# Side-chain swaps in an antibody Fv against a bacterial DUF1841 family protein

Target, the DUF1841 family protein: MHYDPFEVPDPKSWLALDEQERLDLTRDYHRRARIRVPNGAEELHALFHTVVETQIALGDATPAQRTAKRLMDEGLDRHEAIHAIGSVLAEHIHDLMTKPHPSGNRNPAYFAALENLTAESWRQSG

Starting Fv, numbered sequentially along each chain: VH: EVQLVESGGGLVQPGGSLRLSCAASGFFLVLHFMHWVRQAPGKGLEWVGWIFSLYDKTDYADSVKGRFTISADTSKNTAYLQMNSLRAEDTAVYYCARDDDGLAYWGQGTLVTVSS VL: DIQMTQSPSSLSASVGDRVTITCRASQDIDDDLAWYQQKPGKAPKLLIYSADTLQSGVPSRFSGSGSGTDFTLTISSLQPEDFATYYCQQYYTFRLTFGQGTKVEIK

Backbone model:
């Protein structure tokens, strides 16, 4: 199976893979494209990328699909949109472990952050 | 499809040890709080502990702390419950579950019987 | 840890009845409350999360309400498949705690 983040994978084909097969595809793409990430972060980067692609393939179960479309309408390419969503996911996971007041803001907090994400806010955070 | 499958339950003597497994598929276990929950025969649900293996963090109910250890092997997408110094009151069906907002995904459970 | 007290511990009802089960937390837990249904020999099934949000695939006769410390599960018209044990559970912290359960039996 070919994977290219600039093209939308067929949702049924993507979801038919197991999670390790999906991770292998994204890891392999990043290696071939020579994408560099901070030292020691290559695996985690591929992991978040894979999770975001899976959320998109699940359609309306999360805001990820419509967020990716909105970010692309606002000027990001698809790969940038996936990375922007992945950064929100990574921050959410970090917040679950580090916030001093663990309220029950697990999925709703992540979903709200996606709804507020814009191409502008993504570019400014860089 | 998200699935959780527990295994490793059985009969063990008081003071003995047993290791349970929770094999996950359809998601990356490393990115989720994974819980163990038990239910003694005819009794209610009791939280045992959680692992969030991305940060190598765990927490335990007071009733099992010091005797039980939760771990994970991320390459196998599997969590483990190591139970030591088992007591009769540890007899239960043991479930693993994934934390979302509530526990939406549970395994089928595995029975642990601690008896002389 | 946060204690969850469920009431009643059991009840008898007929098909078509309105059933109400209550749950009280020992401290304010915002709306971080889930309800589960469990049938003999099965894992618990999530019905409601965030106190009032129906899990996907759960019939609309189930509803939840409350916030803070006092919460209610209501079954508007009891069906034969609803005879089960029901648990509330807080997830305000990751140290999860459950109510003792409410067994709903056929009258």

Every structure and binding outcome here is predicted, not measured.

## Heavy-chain F27→Y + light-chain D32→E

Predicted binding is far weaker than for the starting Fv, which remains the working design. Heavy-chain F27, in CDR-H1, only grazes target E19, while light-chain D32, in CDR-L1, hydrogen-bonds to the backbone of target G104. The variant cannot be placed reliably. A longer acid may overshoot that backbone, but the added hydroxyl could also be responsible.

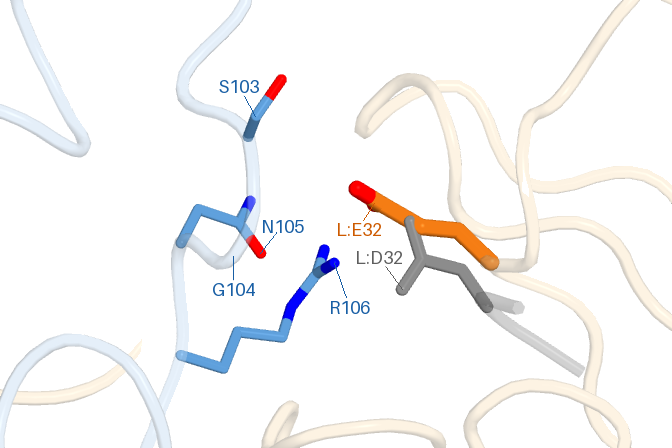
Light-chain D32→E near target S103, G104, N105 and R106, with the old side chain gray, the new one orange and target residues blue. Only one of the repeated predictions is pictured each time, with dashes for its possible hydrogen bonds; a bond that most other predictions lack is treated as absent in the text.

## Heavy-chain H32→Y

This design scores far below the working design and is dropped. H32, in CDR-H1, has no lasting contact with the target, yet tyrosine here leaves the model unsure how the proteins meet. The contacts do not explain the loss.

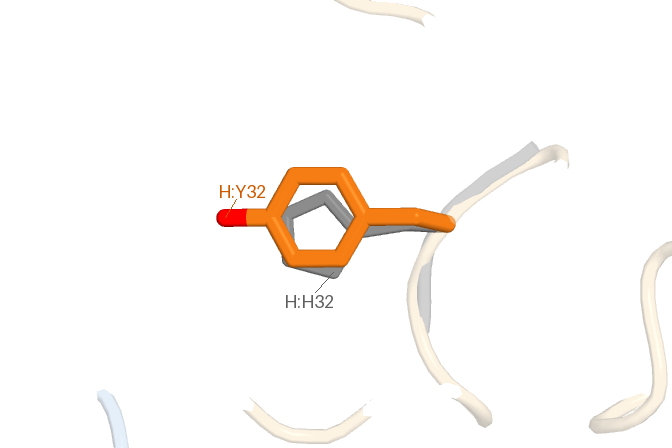
Heavy-chain H32→Y, with no target residue near enough to draw.

## Heavy-chain F52→V

The swap is predicted to weaken binding greatly, so F52 stays. Its ring, in CDR-H2, rests against target I93 and M97, and the valine variant has no dependable placement. Valine is also hydrophobic, but probably too short to cover these helix residues.

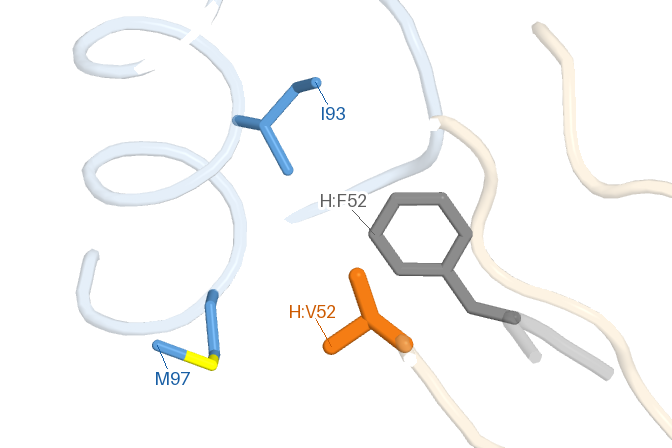
Heavy-chain F52→V beside target I93 and M97.

## Heavy-chain F27→K + F28→L

By the model, this pair is much less likely to bind, and it is set aside. Heavy-chain F28 lies across target E19, L23, L47, T50 and V51, whereas its neighbor F27 is peripheral. No trustworthy complex emerges. Leucine may underfill that broad, largely nonpolar patch, though its effect cannot be separated from the new lysine's.

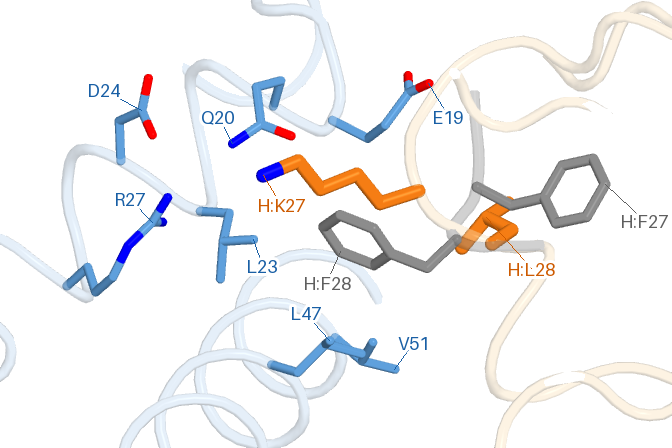
Heavy-chain F27→K + F28→L, laid onto the earlier pose, near target E19, L23, L47 and V51.

## Heavy-chain V30→I

Predicted binding is improved, and this becomes the working design. Valine and isoleucine at this CDR-H1 position both just brush target L47. The extra carbon may suit the hydrophobic surroundings, but no new contact accounts for the gain.

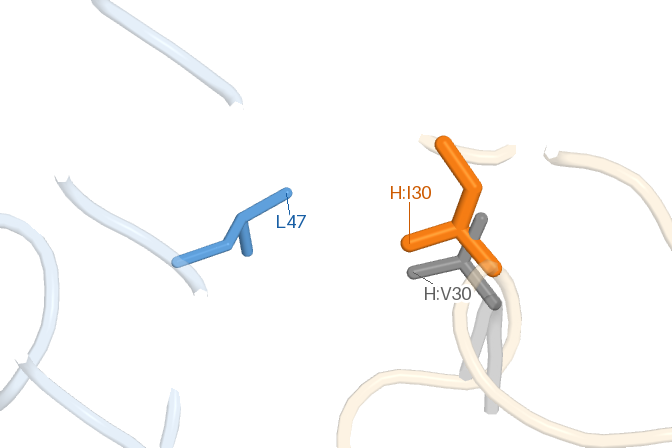
Heavy-chain V30→I beside target L47.

## Heavy-chain H32→Y + light-chain F94→R

Together these score above the working design, and both carry forward. In CDR-L3, light-chain F94 leans on target R106; arginine instead hydrogen-bonds to the backbone of target L96, plausibly because it is long enough to offer a donor to the carbonyl. Heavy-chain Y32, like the histidine, makes no consistent contact. Meanwhile, heavy-chain F52 loses touch with target I93, and heavy-chain D101 loses hydrogen bonds to the backbone of target R106 and N107.

H32→Y alone is strongly unfavorable in the starting Fv, so its effect appears to depend on context. Arginine is never tried alone, and neither swap can claim the gain.

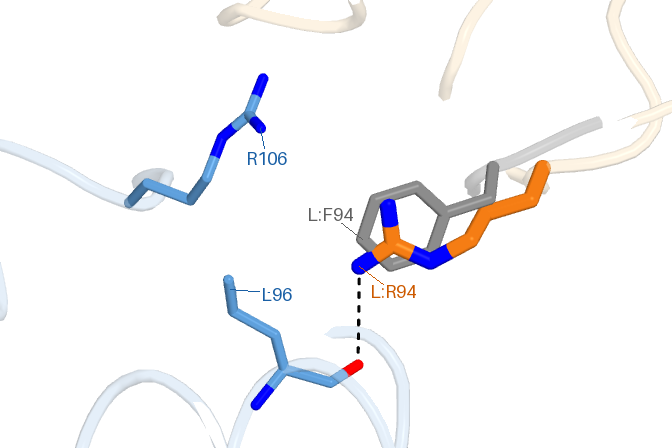
Light-chain F94→R near target L96 and R106.

## Heavy-chain Y55→S + light-chain D30→L

Predicted binding drops steeply, and neither swap is kept. Heavy-chain Y55, in CDR-H2, hydrogen-bonds to target H94 and lies against both H94 and M97. Light-chain D30, in CDR-L1, has no regular partner. The variant's position is uncertain. Serine keeps a hydroxyl but lacks the ring and reach, a likely cause that this pair does not isolate.

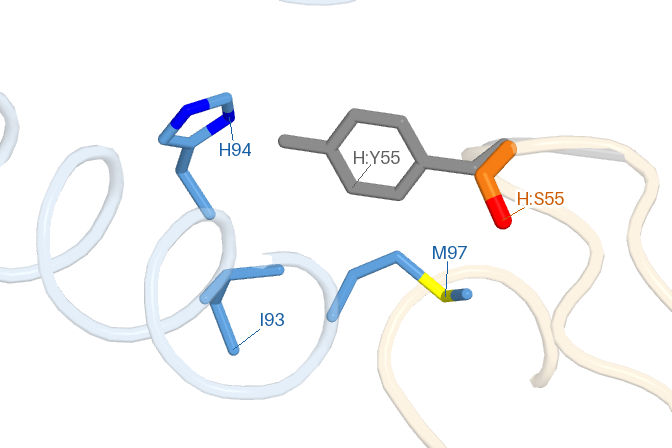
Heavy-chain Y55→S, laid onto the earlier pose, near target I93, H94 and M97.

## Heavy-chain Y55→R

Arginine scores far below tyrosine, which the working design retains. Again the model settles on no convincing complex. Arginine has length and hydrogen-bond donors, so those alone seem insufficient. Both replacements suggest that target H94 and M97 favor an aromatic ring with a polar tip.

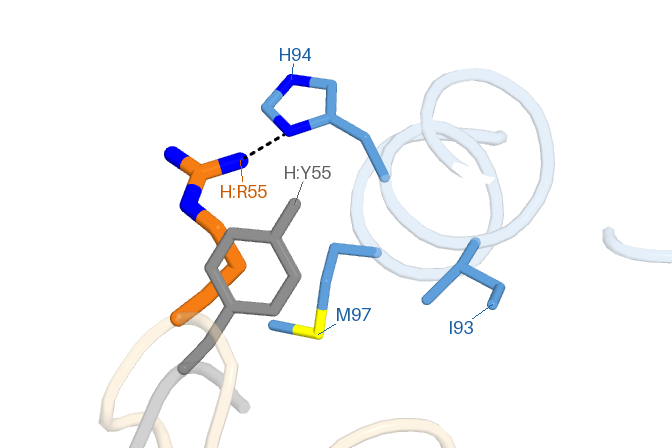
Heavy-chain Y55→R near target I93, H94 and M97.

## Heavy-chain F33→Y + light-chain Y92→L

These swaps are predicted to weaken binding sharply and are discarded. Heavy-chain F33, in CDR-H1, contacts target L96 and M97, and light-chain Y92, in CDR-L3, contacts target H101. With no reliable arrangement to inspect, either an ill-fitting hydroxyl against nonpolar residues or the lost ring beside the histidine could be the cause.

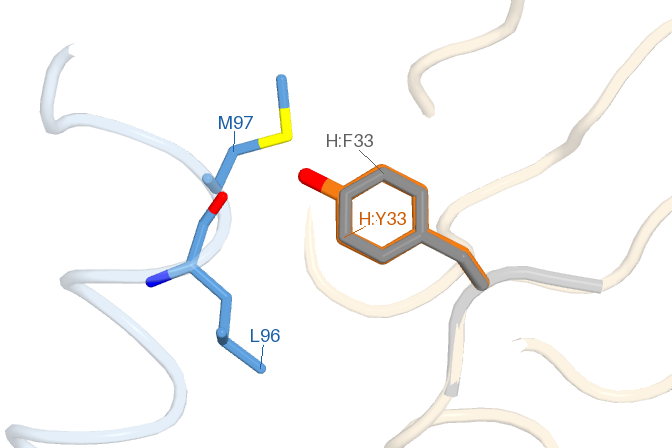
Heavy-chain F33→Y, laid onto the earlier pose, beside target L96 and M97.

## Heavy-chain L31→F + L54→I

Predicted binding is stronger, and both swaps join the working design. In CDR-H1, L31 reaches target L47 and F48. Phenylalanine keeps these, adds target L44, V51 and I93, and hydrogen-bonds through its backbone to target N105. In CDR-H2, I54 keeps the leucine's contact with target L44 and adds I93. Light-chain Q55 also gains a hydrogen bond to target R106. Fuller coverage of the hydrophobic helix surface probably explains the improvement, which belongs to the pair.

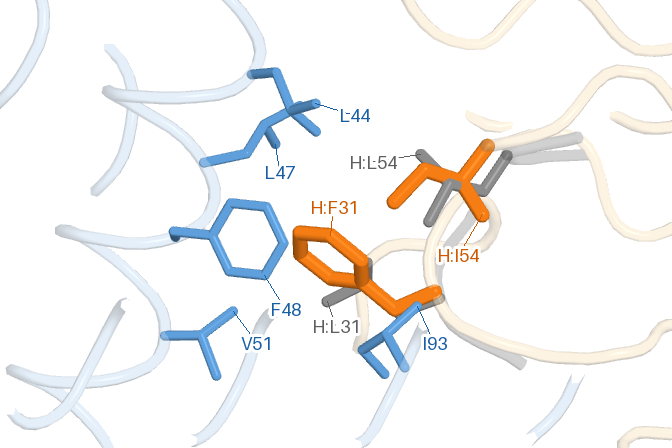
Heavy-chain L31→F + L54→I among target L44, L47, F48, V51 and I93.

## Light-chain T53→S

Predicted binding is essentially unchanged, and the working design keeps threonine. Neither residue at this CDR-L2 position steadily engages the target, consistent with a methyl group mattering little here.

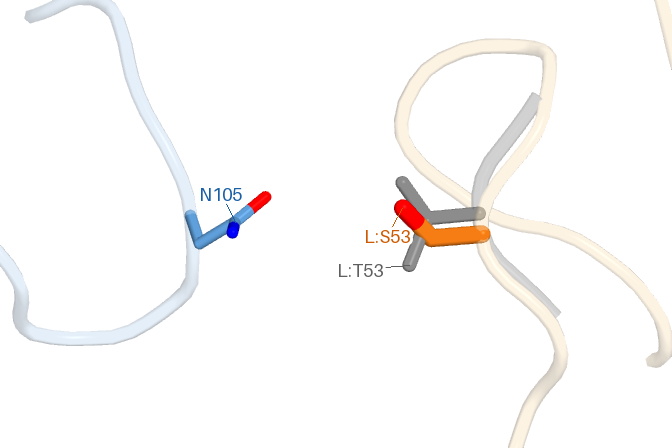
Light-chain T53→S, with target N105 nearby.

## Heavy-chain F33→I + light-chain Y49→W

The model rates this design less likely to bind, so it is not adopted. Heavy-chain I33 loses the phenylalanine's contacts with target L96 and M97. In the light-chain framework, tryptophan lies against target R106 just as Y49 does. Heavy-chain Y55 gains a hydrogen bond to the backbone of target H94, evidently without making up the deficit. The shorter reach of isoleucine is the likelier cause, though tryptophan may contribute.

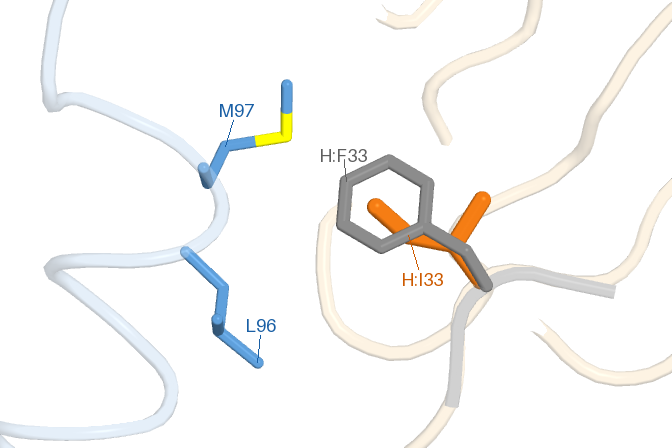
Heavy-chain F33→I near target L96 and M97.

## Heavy-chain I30→V + F31→L

Predicted binding is reduced, so I30 and F31 stay. Valine still meets target L47. Leucine keeps target F48 and the backbone hydrogen bond to target N105, but gives up target L44, L47, V51 and I93. This supports a role for the larger ring, with the caveat that the same design undoes the favorable V30→I.

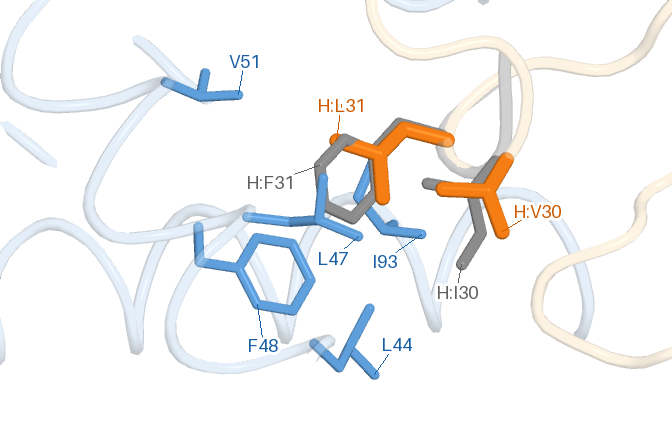
Heavy-chain I30→V + F31→L near target L44, L47, F48, V51 and I93.

## Heavy-chain D99→L

This design scores about level with the working design, which keeps D99. The CDR-H3 aspartate forms a salt bridge with target R106 in the starting Fv, but by now only skims target N105. Leucine contacts target G104 instead.

Heavy-chain D100 gains a backbone-to-backbone hydrogen bond with target N105, and light-chain R94 touches target M97 and bonds to its backbone. Hydrogen bonds to target R106 disappear from light-chain Q55 and the backbones of heavy-chain D100 and D101. The gains and losses appear to cancel.

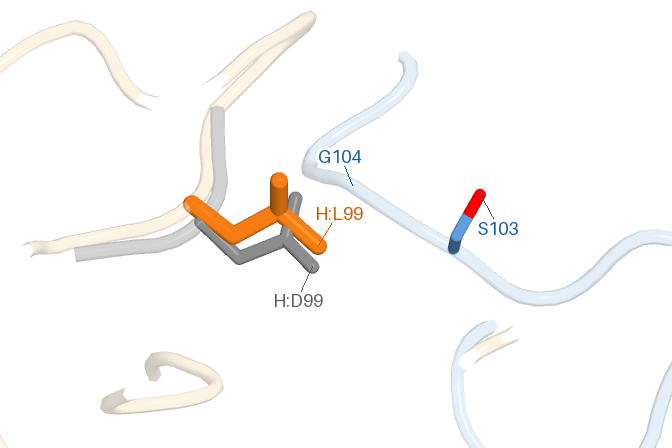
Heavy-chain D99→L near target S103 and G104.

## Heavy-chain F27→R + light-chain Q55→E

Predicted binding is much weaker, and the working design stands. Heavy-chain F27 has only a glancing contact with target E19, and light-chain Q55, in CDR-L2, hydrogen-bonds to target R106. Both new charges look complementary to those partners, yet the model finds no secure fit. Every design replacing F27 fares badly, so its ring may support CDR-H1, although each also contains a second swap.

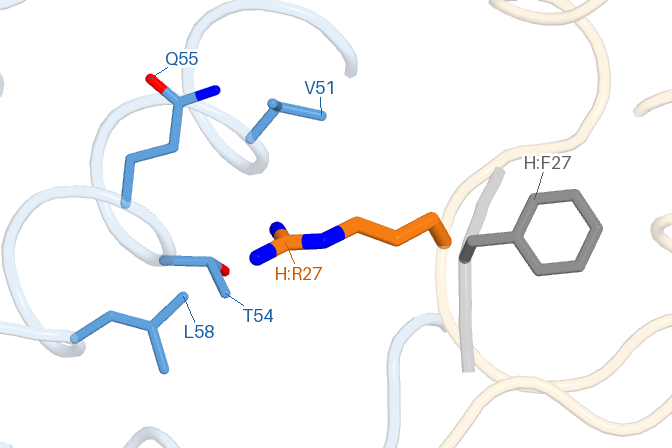
Heavy-chain F27→R, laid onto the earlier pose, near target V51, T54, Q55 and L58.

## The final design and what the predictions favor

The best design carries heavy-chain V30→I + L31→F + H32→Y + L54→I and light-chain F94→R. It scores far above the starting Fv, with a confidently modelled interface.

Final Fv: VH: EVQLVESGGGLVQPGGSLRLSCAASGFFLIFYFMHWVRQAPGKGLEWVGWIFSIYDKTDYADSVKGRFTISADTSKNTAYLQMNSLRAEDTAVYYCARDDDGLAYWGQGTLVTVSS VL: DIQMTQSPSSLSASVGDRVTITCRASQDIDDDLAWYQQKPGKAPKLLIYSADTLQSGVPSRFSGSGSGTDFTLTISSLQPEDFATYYCQQYYTRRLTFGQGTKVEIK

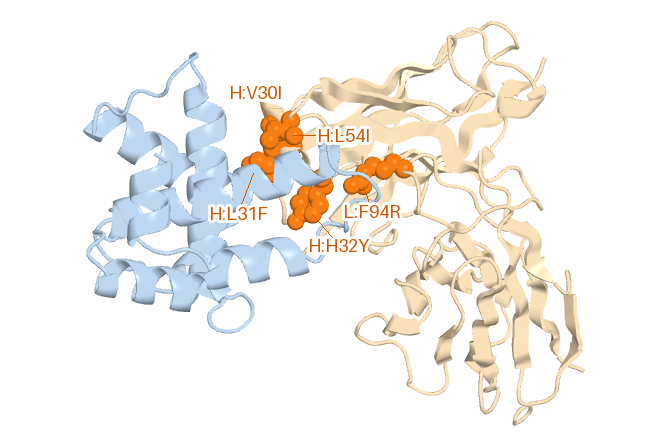
The whole final complex, with the target pale blue, the binder pale orange and side chains that differ from the start as orange spheres.

The predictions favor large hydrophobic side chains against the target's helices. Heavy-chain F28 covers target L23, L47, T50 and V51, and heavy-chain F31 spans target L44, L47, F48, V51 and I93, flanked by isoleucines at heavy-chain 30 and 54. Target L96 and M97 suit the phenylalanines at heavy-chain 33 and 52, while target H94 suits the ring and hydroxyl of heavy-chain Y55.

Polar contacts complete the modelled site. Light-chain R94 bonds to the backbone of target L96 and is favored in combination with heavy-chain Y32, which ends up against target N105. Target R106 is held by light-chain Y49 and Q55 and the backbones of heavy-chain D100 and D101. This loop seems to accept more than one arrangement, and heavy-chain D99 and light-chain T53 each tolerate the swap tried.

The predictions argue against shrinking the interface aromatics or adding charge merely because an opposite one is nearby. The clearest cases are heavy-chain F52→V and Y55→R, each tested alone. Paired swaps give more tentative reasons to preserve heavy-chain F27, F28 and F33 and light-chain D32, Q55 and Y92.